# Reading an antibody interface with an Arm DNA-binding domain-containing protein

The target is an Arm DNA-binding domain-containing protein from Bacteroidota.

Target sequence: MKSNFHLLFYIRKQKNYKGSTMPIYMRITVNGKRADMSAGRDCDPTKWNSHSGRGIGTKEEIKALNNYLDSLQTKLQNAHYRA

Starting antibody Fv, numbered sequentially along each chain: VH: EVQLQESGPSLVKPSQTLSLTCSVTGDSVTSLFWSWIRKFPGNKLEYMGYILLPSFTVYHPSLKSRISITRDTSKNQYYLQLNSVTTEDTATYYCARQQDGYWGQGTSVTVSS VL: DIVLTQSPATLSVTPGDSVSLSCRASQSVYENLHWYQQKSHESPRLLIKYADERMSGIPSRFSGSGSGTDFTLSINSVETEDFGMYFCQQGKAFSPTFGGGTKLEIK

Every structure and outcome here reflects a computational prediction of the interface, not an experiment.

## CDR-L3 and CDR-H2

What does L:p.Lys92Tyr do to the starting design? (L: and H: mark the binder's light and heavy chains; unprefixed residues are the target's.)

Result: A large predicted gain makes this variant the incumbent, the design to beat. Both residues hydrogen-bond to Ser38 through their backbone, but tyrosine also rests against Pro23 and Gly40. A flat ring probably covers that surface better than flexible lysine can.

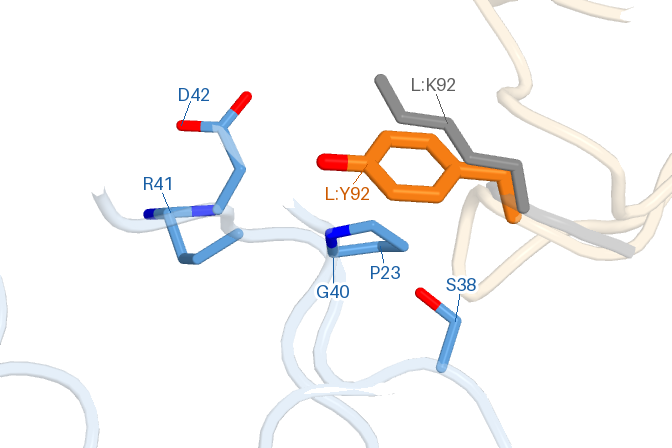
L:p.Lys92Tyr, with the old side chain gray, the new one orange, and target residues including Pro23, Ser38 and Gly40 blue. In every panel, a dashed line is a polar contact in that particular model; the description keeps to bonds found in a majority of the models.

How does H:p.Pro54Met + H:p.Phe56Val + L:p.Asp52Glu compare?

Result: It ranks worse. H:Phe56 lies against the helical residues Leu72, Lys75 and Leu76, whereas valine reaches Leu76 and Ala79. H:Met54 still meets Ala83, and L:Glu52 keeps the salt bridge to Lys15. The missing ring is a plausible cause, though no mutation is isolated.

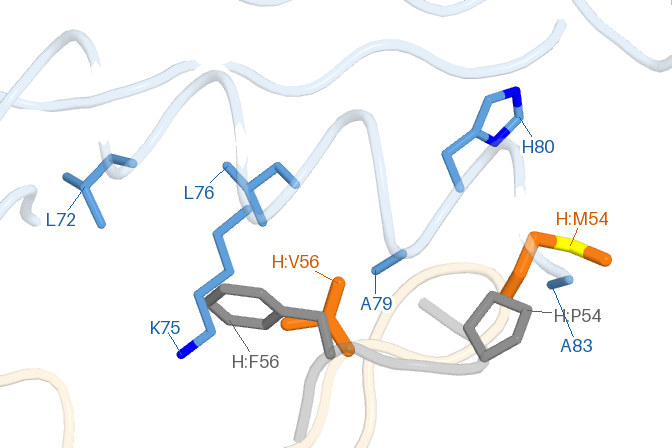
H:p.Phe56Val + H:p.Pro54Met beside Leu72, Lys75, Leu76, Ala79 and Ala83.

What about H:p.Leu52Phe + H:p.Pro54Gly + L:p.Tyr92Lys?

Result: This is a predicted loss. H:Phe52 adds Leu76 to its Ile28 contact, but H:Gly54 lets go of Ala83. L:Lys92 trades the packing on Pro23 and Gly40 for a salt bridge to Asp42, and undoing the earlier gain probably contributes.

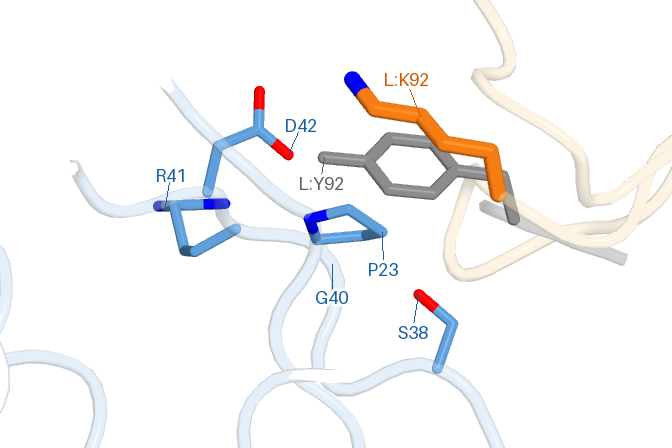
L:p.Tyr92Lys near Pro23, Gly40 and Asp42.

Does H:p.Ser55Thr change the ranking?

Result: It comes out about level, so the incumbent stays. Threonine touches Ala79 as serine does and adds a hydrogen bond to its backbone, with no evident benefit.

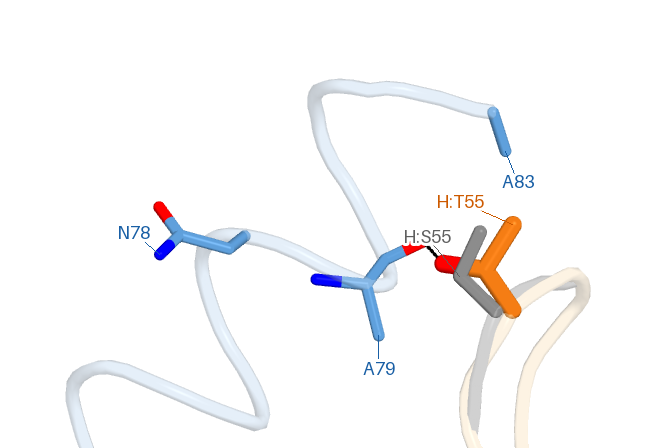
H:p.Ser55Thr with Asn78, Ala79 and Ala83.

## CDR-H3, CDR-H1 and CDR-L1

What happens with H:p.Gln98Thr?

Result: Essentially no change, and the mutation is not kept. Neither side chain makes a lasting contact with the target from this CDR-H3 position.

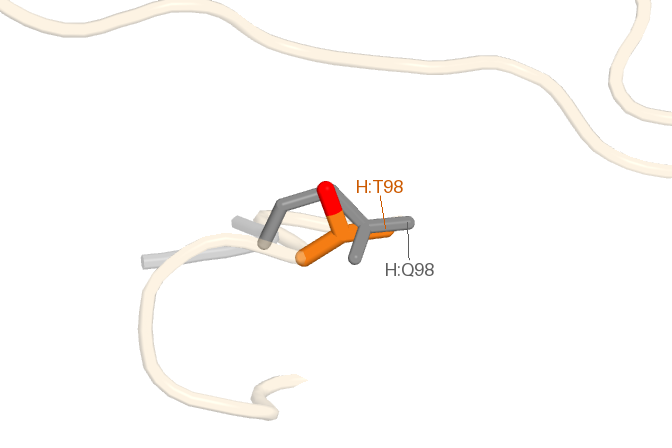
H:p.Gln98Thr, with no target residue near enough to show.

Where does H:p.Phe33Ile + H:p.Phe56Asp + L:p.Asn32Tyr land?

Result: It ranks far worse. H:Asp56 touches Ala79 in place of Leu72, Lys75 and Leu76, and a carboxylate is likely a poor match for that leucine patch. L:Tyr32 exchanges a hydrogen bond to Tyr25 for packing against Pro23, Tyr25 and Ser38, while H:Ile33 keeps Met37 and adds Ala35. The salt bridge from L:Asp52 to Lys15 also disappears, so the blame may be shared.

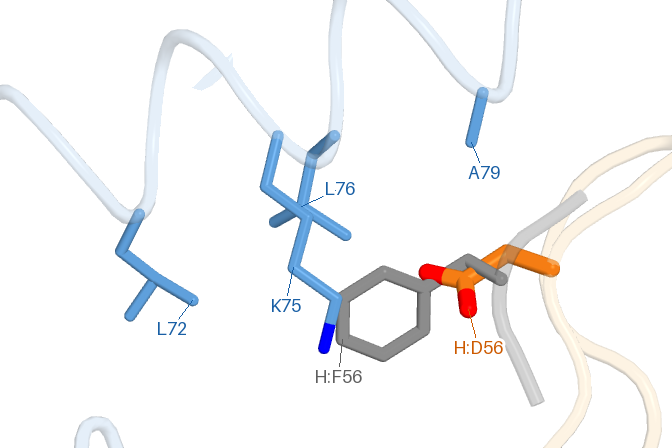
H:p.Phe56Asp alongside Leu72, Lys75, Leu76 and Ala79.

How does CDR-L1 take to L:p.Glu31Phe?

Result: A predicted loss follows. Glutamate hydrogen-bonds to Gln14 through its own backbone, and also to the backbone of Lys15 and Asn16. Phenylalanine only leans on Gln14 and Tyr17, and the binder's nearby polar links to Thr21 and Lys15 vanish. This target loop seems to prefer a hydrogen-bonding partner.

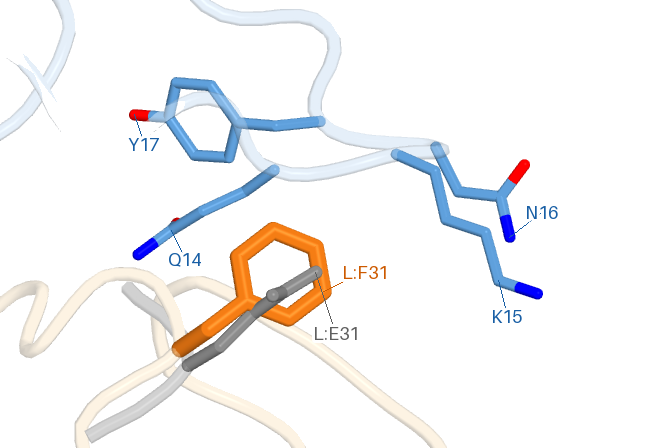
L:p.Glu31Phe by Gln14, Lys15, Asn16 and Tyr17.

What would you expect from H:p.Leu52Val + L:p.Tyr30Lys + L:p.Gly91Asn?

Result: The variant ranks worse. L:Lys30 forms a salt bridge to Asp42 and stays against Tyr17 and Pro23, but lacks tyrosine's Gln14 contact and its hydrogen bond to Thr21. The shorter H:Val52 hardly reaches Ile28, and L:Asn91 only grazes Tyr25 and Ser38. Thinner packing from both chains may outweigh the new charge pair.

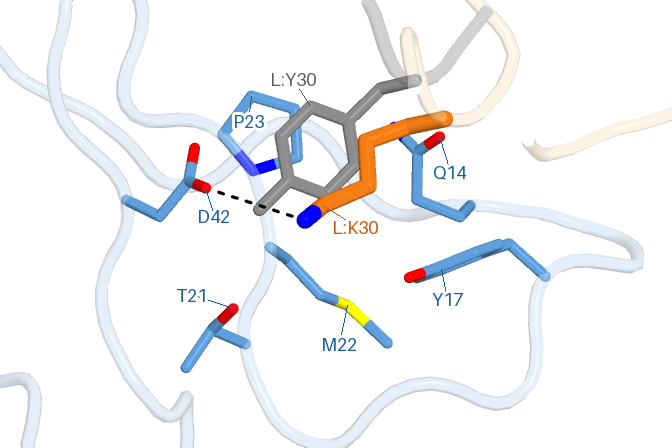
L:p.Tyr30Lys among Gln14, Tyr17, Thr21, Pro23 and Asp42.

And H:p.Thr30Ser?

Result: The ranking holds about steady, and the incumbent stands. Neither residue consistently engages the target from CDR-H1. Hydrogen bonds to Ala79 and Asn16 appear elsewhere without making a clear difference.

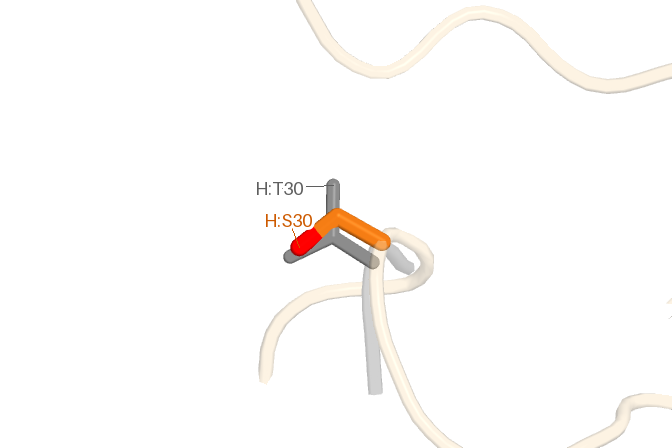
H:p.Thr30Ser, with no target residue in drawing range.

## The light-chain loops and their heavy-chain neighbours

What comes of L:p.Phe94Leu?

Result: It ranks better and becomes the incumbent. Phenylalanine at this CDR-L3 position touches Met26, Met37, Ala39 and Leu72, while leucine retains only Ala39. The contacts do not explain the gain.

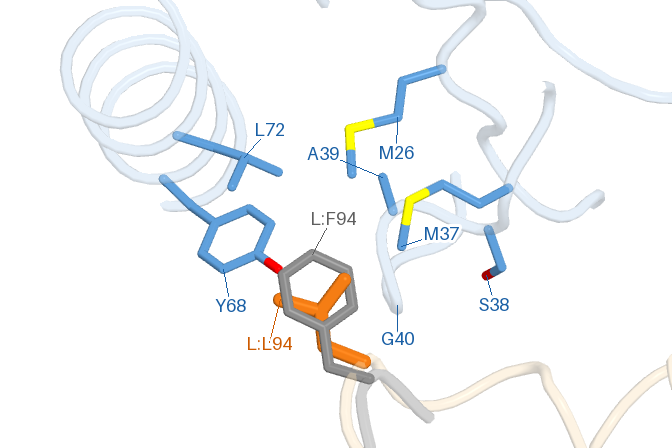
L:p.Phe94Leu facing Met26, Met37, Ala39 and Leu72.

How does H:p.Ser55Asp + L:p.Tyr30Gln + L:p.Asp52Glu fare?

Result: The combination brings a predicted loss. L:Gln30 holds on to Pro23 and Asp42 but gives up Gln14, Tyr17, Thr21 and Met22. L:Glu52 loses aspartate's salt bridge to Lys15 and hydrogen bond to Asn16. H:Asp55 gains contact with Arg82, apparently too little to compensate.

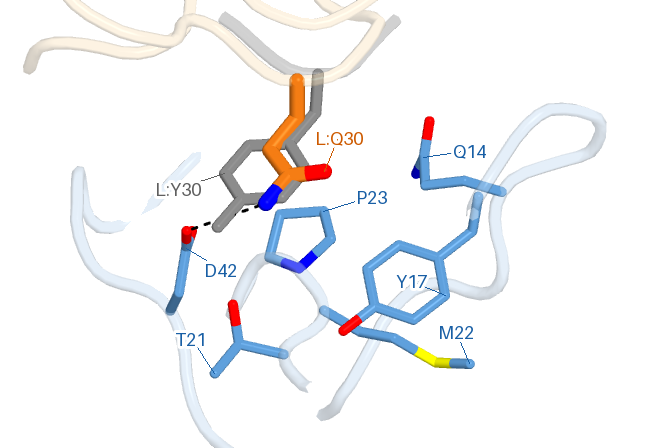
L:p.Tyr30Gln with Gln14, Tyr17, Thr21, Met22, Pro23 and Asp42.

What is the effect of H:p.Ser31Arg + H:p.Tyr50Leu + L:p.Tyr50Arg?

Result: It ranks worse than the incumbent. H:Arg31 brings positive charge up to Lys33, which loses its salt bridge with H:Asp27. L:Arg50 similarly confronts Arg12, where tyrosine offers packing, and H:Leu50 loosens the contact with Met37. Repulsion is a likely contributor, though the mutations cannot be separated.

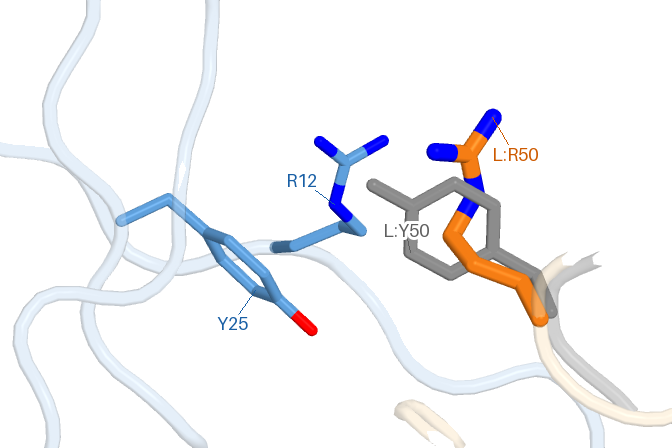
L:p.Tyr50Arg next to Arg12 and Tyr25.

Where would you place H:p.Thr30Ser + L:p.Asn32Asp + L:p.Gly91Asp?

Result: This is a predicted gain, and all three mutations join the incumbent. L:Asp32 keeps the hydrogen bond to Tyr25 and now packs against it too. L:Asp91 merely brushes Ser38, as glycine does, and H:Ser30 grazes Lys33. Elsewhere, the binder adds contacts with Met37, Thr21 and Lys15. Since H:p.Thr30Ser alone changes little, the light-chain pair is the likelier source, perhaps by placing negative charge near Arg12.

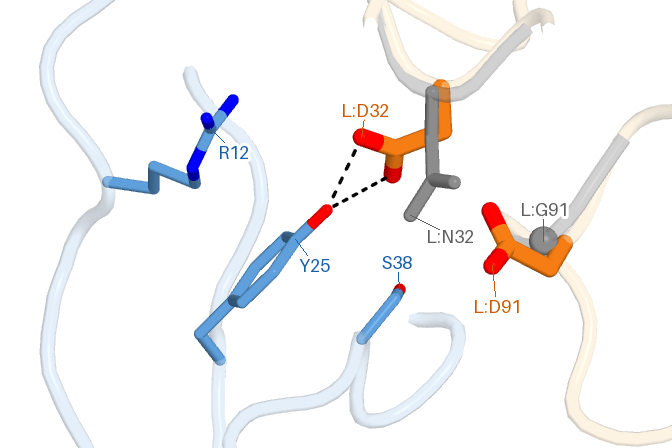
L:p.Asn32Asp + L:p.Gly91Asp near Arg12, Tyr25 and Ser38.

## CDR-L1 and CDR-L3 around Pro23

How does the interface respond to L:p.Tyr30Arg + L:p.Asp32Ala + L:p.Tyr92Lys?

Result: The predicted loss is large. The mutations remove both rings that meet Pro23, along with the hydrogen bond to Tyr25. The variant cannot be placed reliably on the target, so its new contacts are unknown.

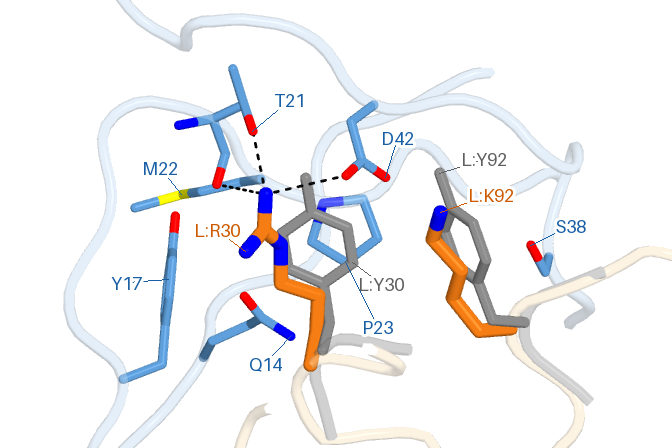
L:p.Tyr30Arg + L:p.Tyr92Lys with Tyr17, Thr21, Pro23, Ser38 and Asp42.

What does L:p.Tyr92Arg do on its own?

Result: Arginine ranks worse. It keeps the backbone hydrogen bond to Ser38, touches Gly40 and Arg41, and adds a salt bridge to Asp42. However, it misses Pro23, and L:Tyr30 loses packing against Gln14 and Thr21. The charge pair seems unable to replace the ring.

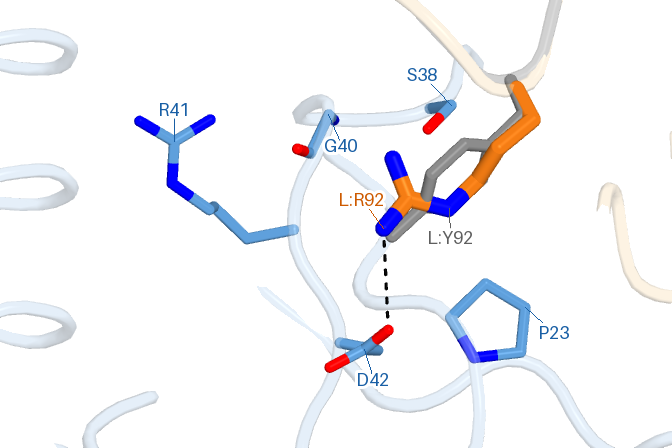
L:p.Tyr92Arg beside Pro23, Gly40, Arg41 and Asp42.

And what of L:p.Tyr92Leu?

Result: Leucine ranks far worse. Of tyrosine's contacts with Pro23, Ser38, Gly40 and Arg41, only the backbone hydrogen bond to Ser38 survives, and L:Leu94 loses Ala39. Hydrophobicity alone appears insufficient here.

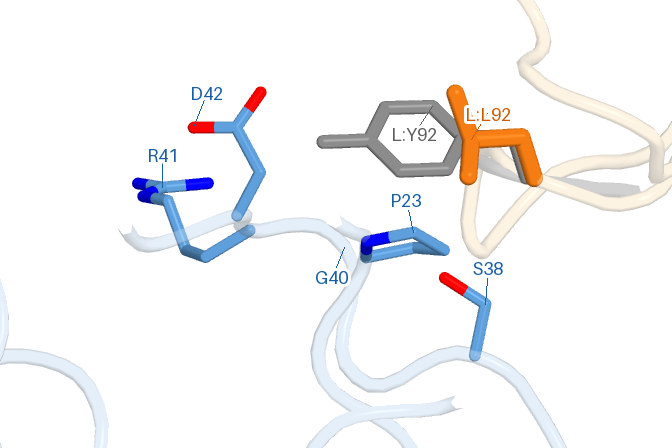
L:p.Tyr92Leu near Pro23, Ser38, Gly40 and Arg41.

## The whole interface

The best design carries H:p.Thr30Ser + L:p.Asn32Asp + L:p.Gly91Asp + L:p.Lys92Tyr + L:p.Phe94Leu. It ranks far better than the start, and its interface is predicted with confidence.

Its sequence: VH: EVQLQESGPSLVKPSQTLSLTCSVTGDSVSSLFWSWIRKFPGNKLEYMGYILLPSFTVYHPSLKSRISITRDTSKNQYYLQLNSVTTEDTATYYCARQQDGYWGQGTSVTVSS VL: DIVLTQSPATLSVTPGDSVSLSCRASQSVYEDLHWYQQKSHESPRLLIKYADERMSGIPSRFSGSGSGTDFTLSINSVETEDFGMYFCQQDYALSPTFGGGTKLEIK

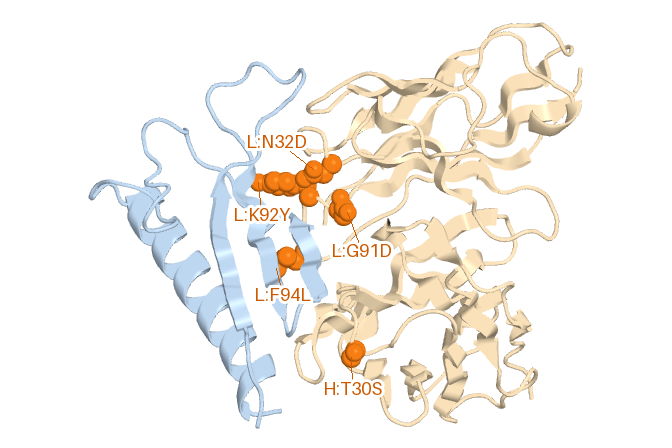
The final complex, with the target pale blue, the binder pale orange and side chains that differ from the start as orange spheres.

What, then, does this target want? The predictions favor two tyrosines around Pro23. L:Tyr92, the best-supported choice, covers Gly40 and Arg41, while L:Tyr30 spans Gln14, Tyr17, Thr21 and Asp42. They also favor acidic, hydrogen-bonding residues nearby: L:Glu31 and L:Asp52 at the Lys15 loop, and L:Asp32 at Tyr25, tested only alongside L:Asp91. At L:94, leucine is preferred to phenylalanine despite touching less.

On the heavy chain, the predictions favor keeping bulky hydrophobic side chains: H:Phe56 against Leu72 and Leu76, H:Leu52 against Ile28, and H:Phe33 and H:Tyr50 against Met37. That evidence comes only from combined mutations.

They count against positive charge next to Arg12 or Lys33, against phenylalanine at L:31, and against giving up a well-seated aromatic ring, even for a new salt bridge.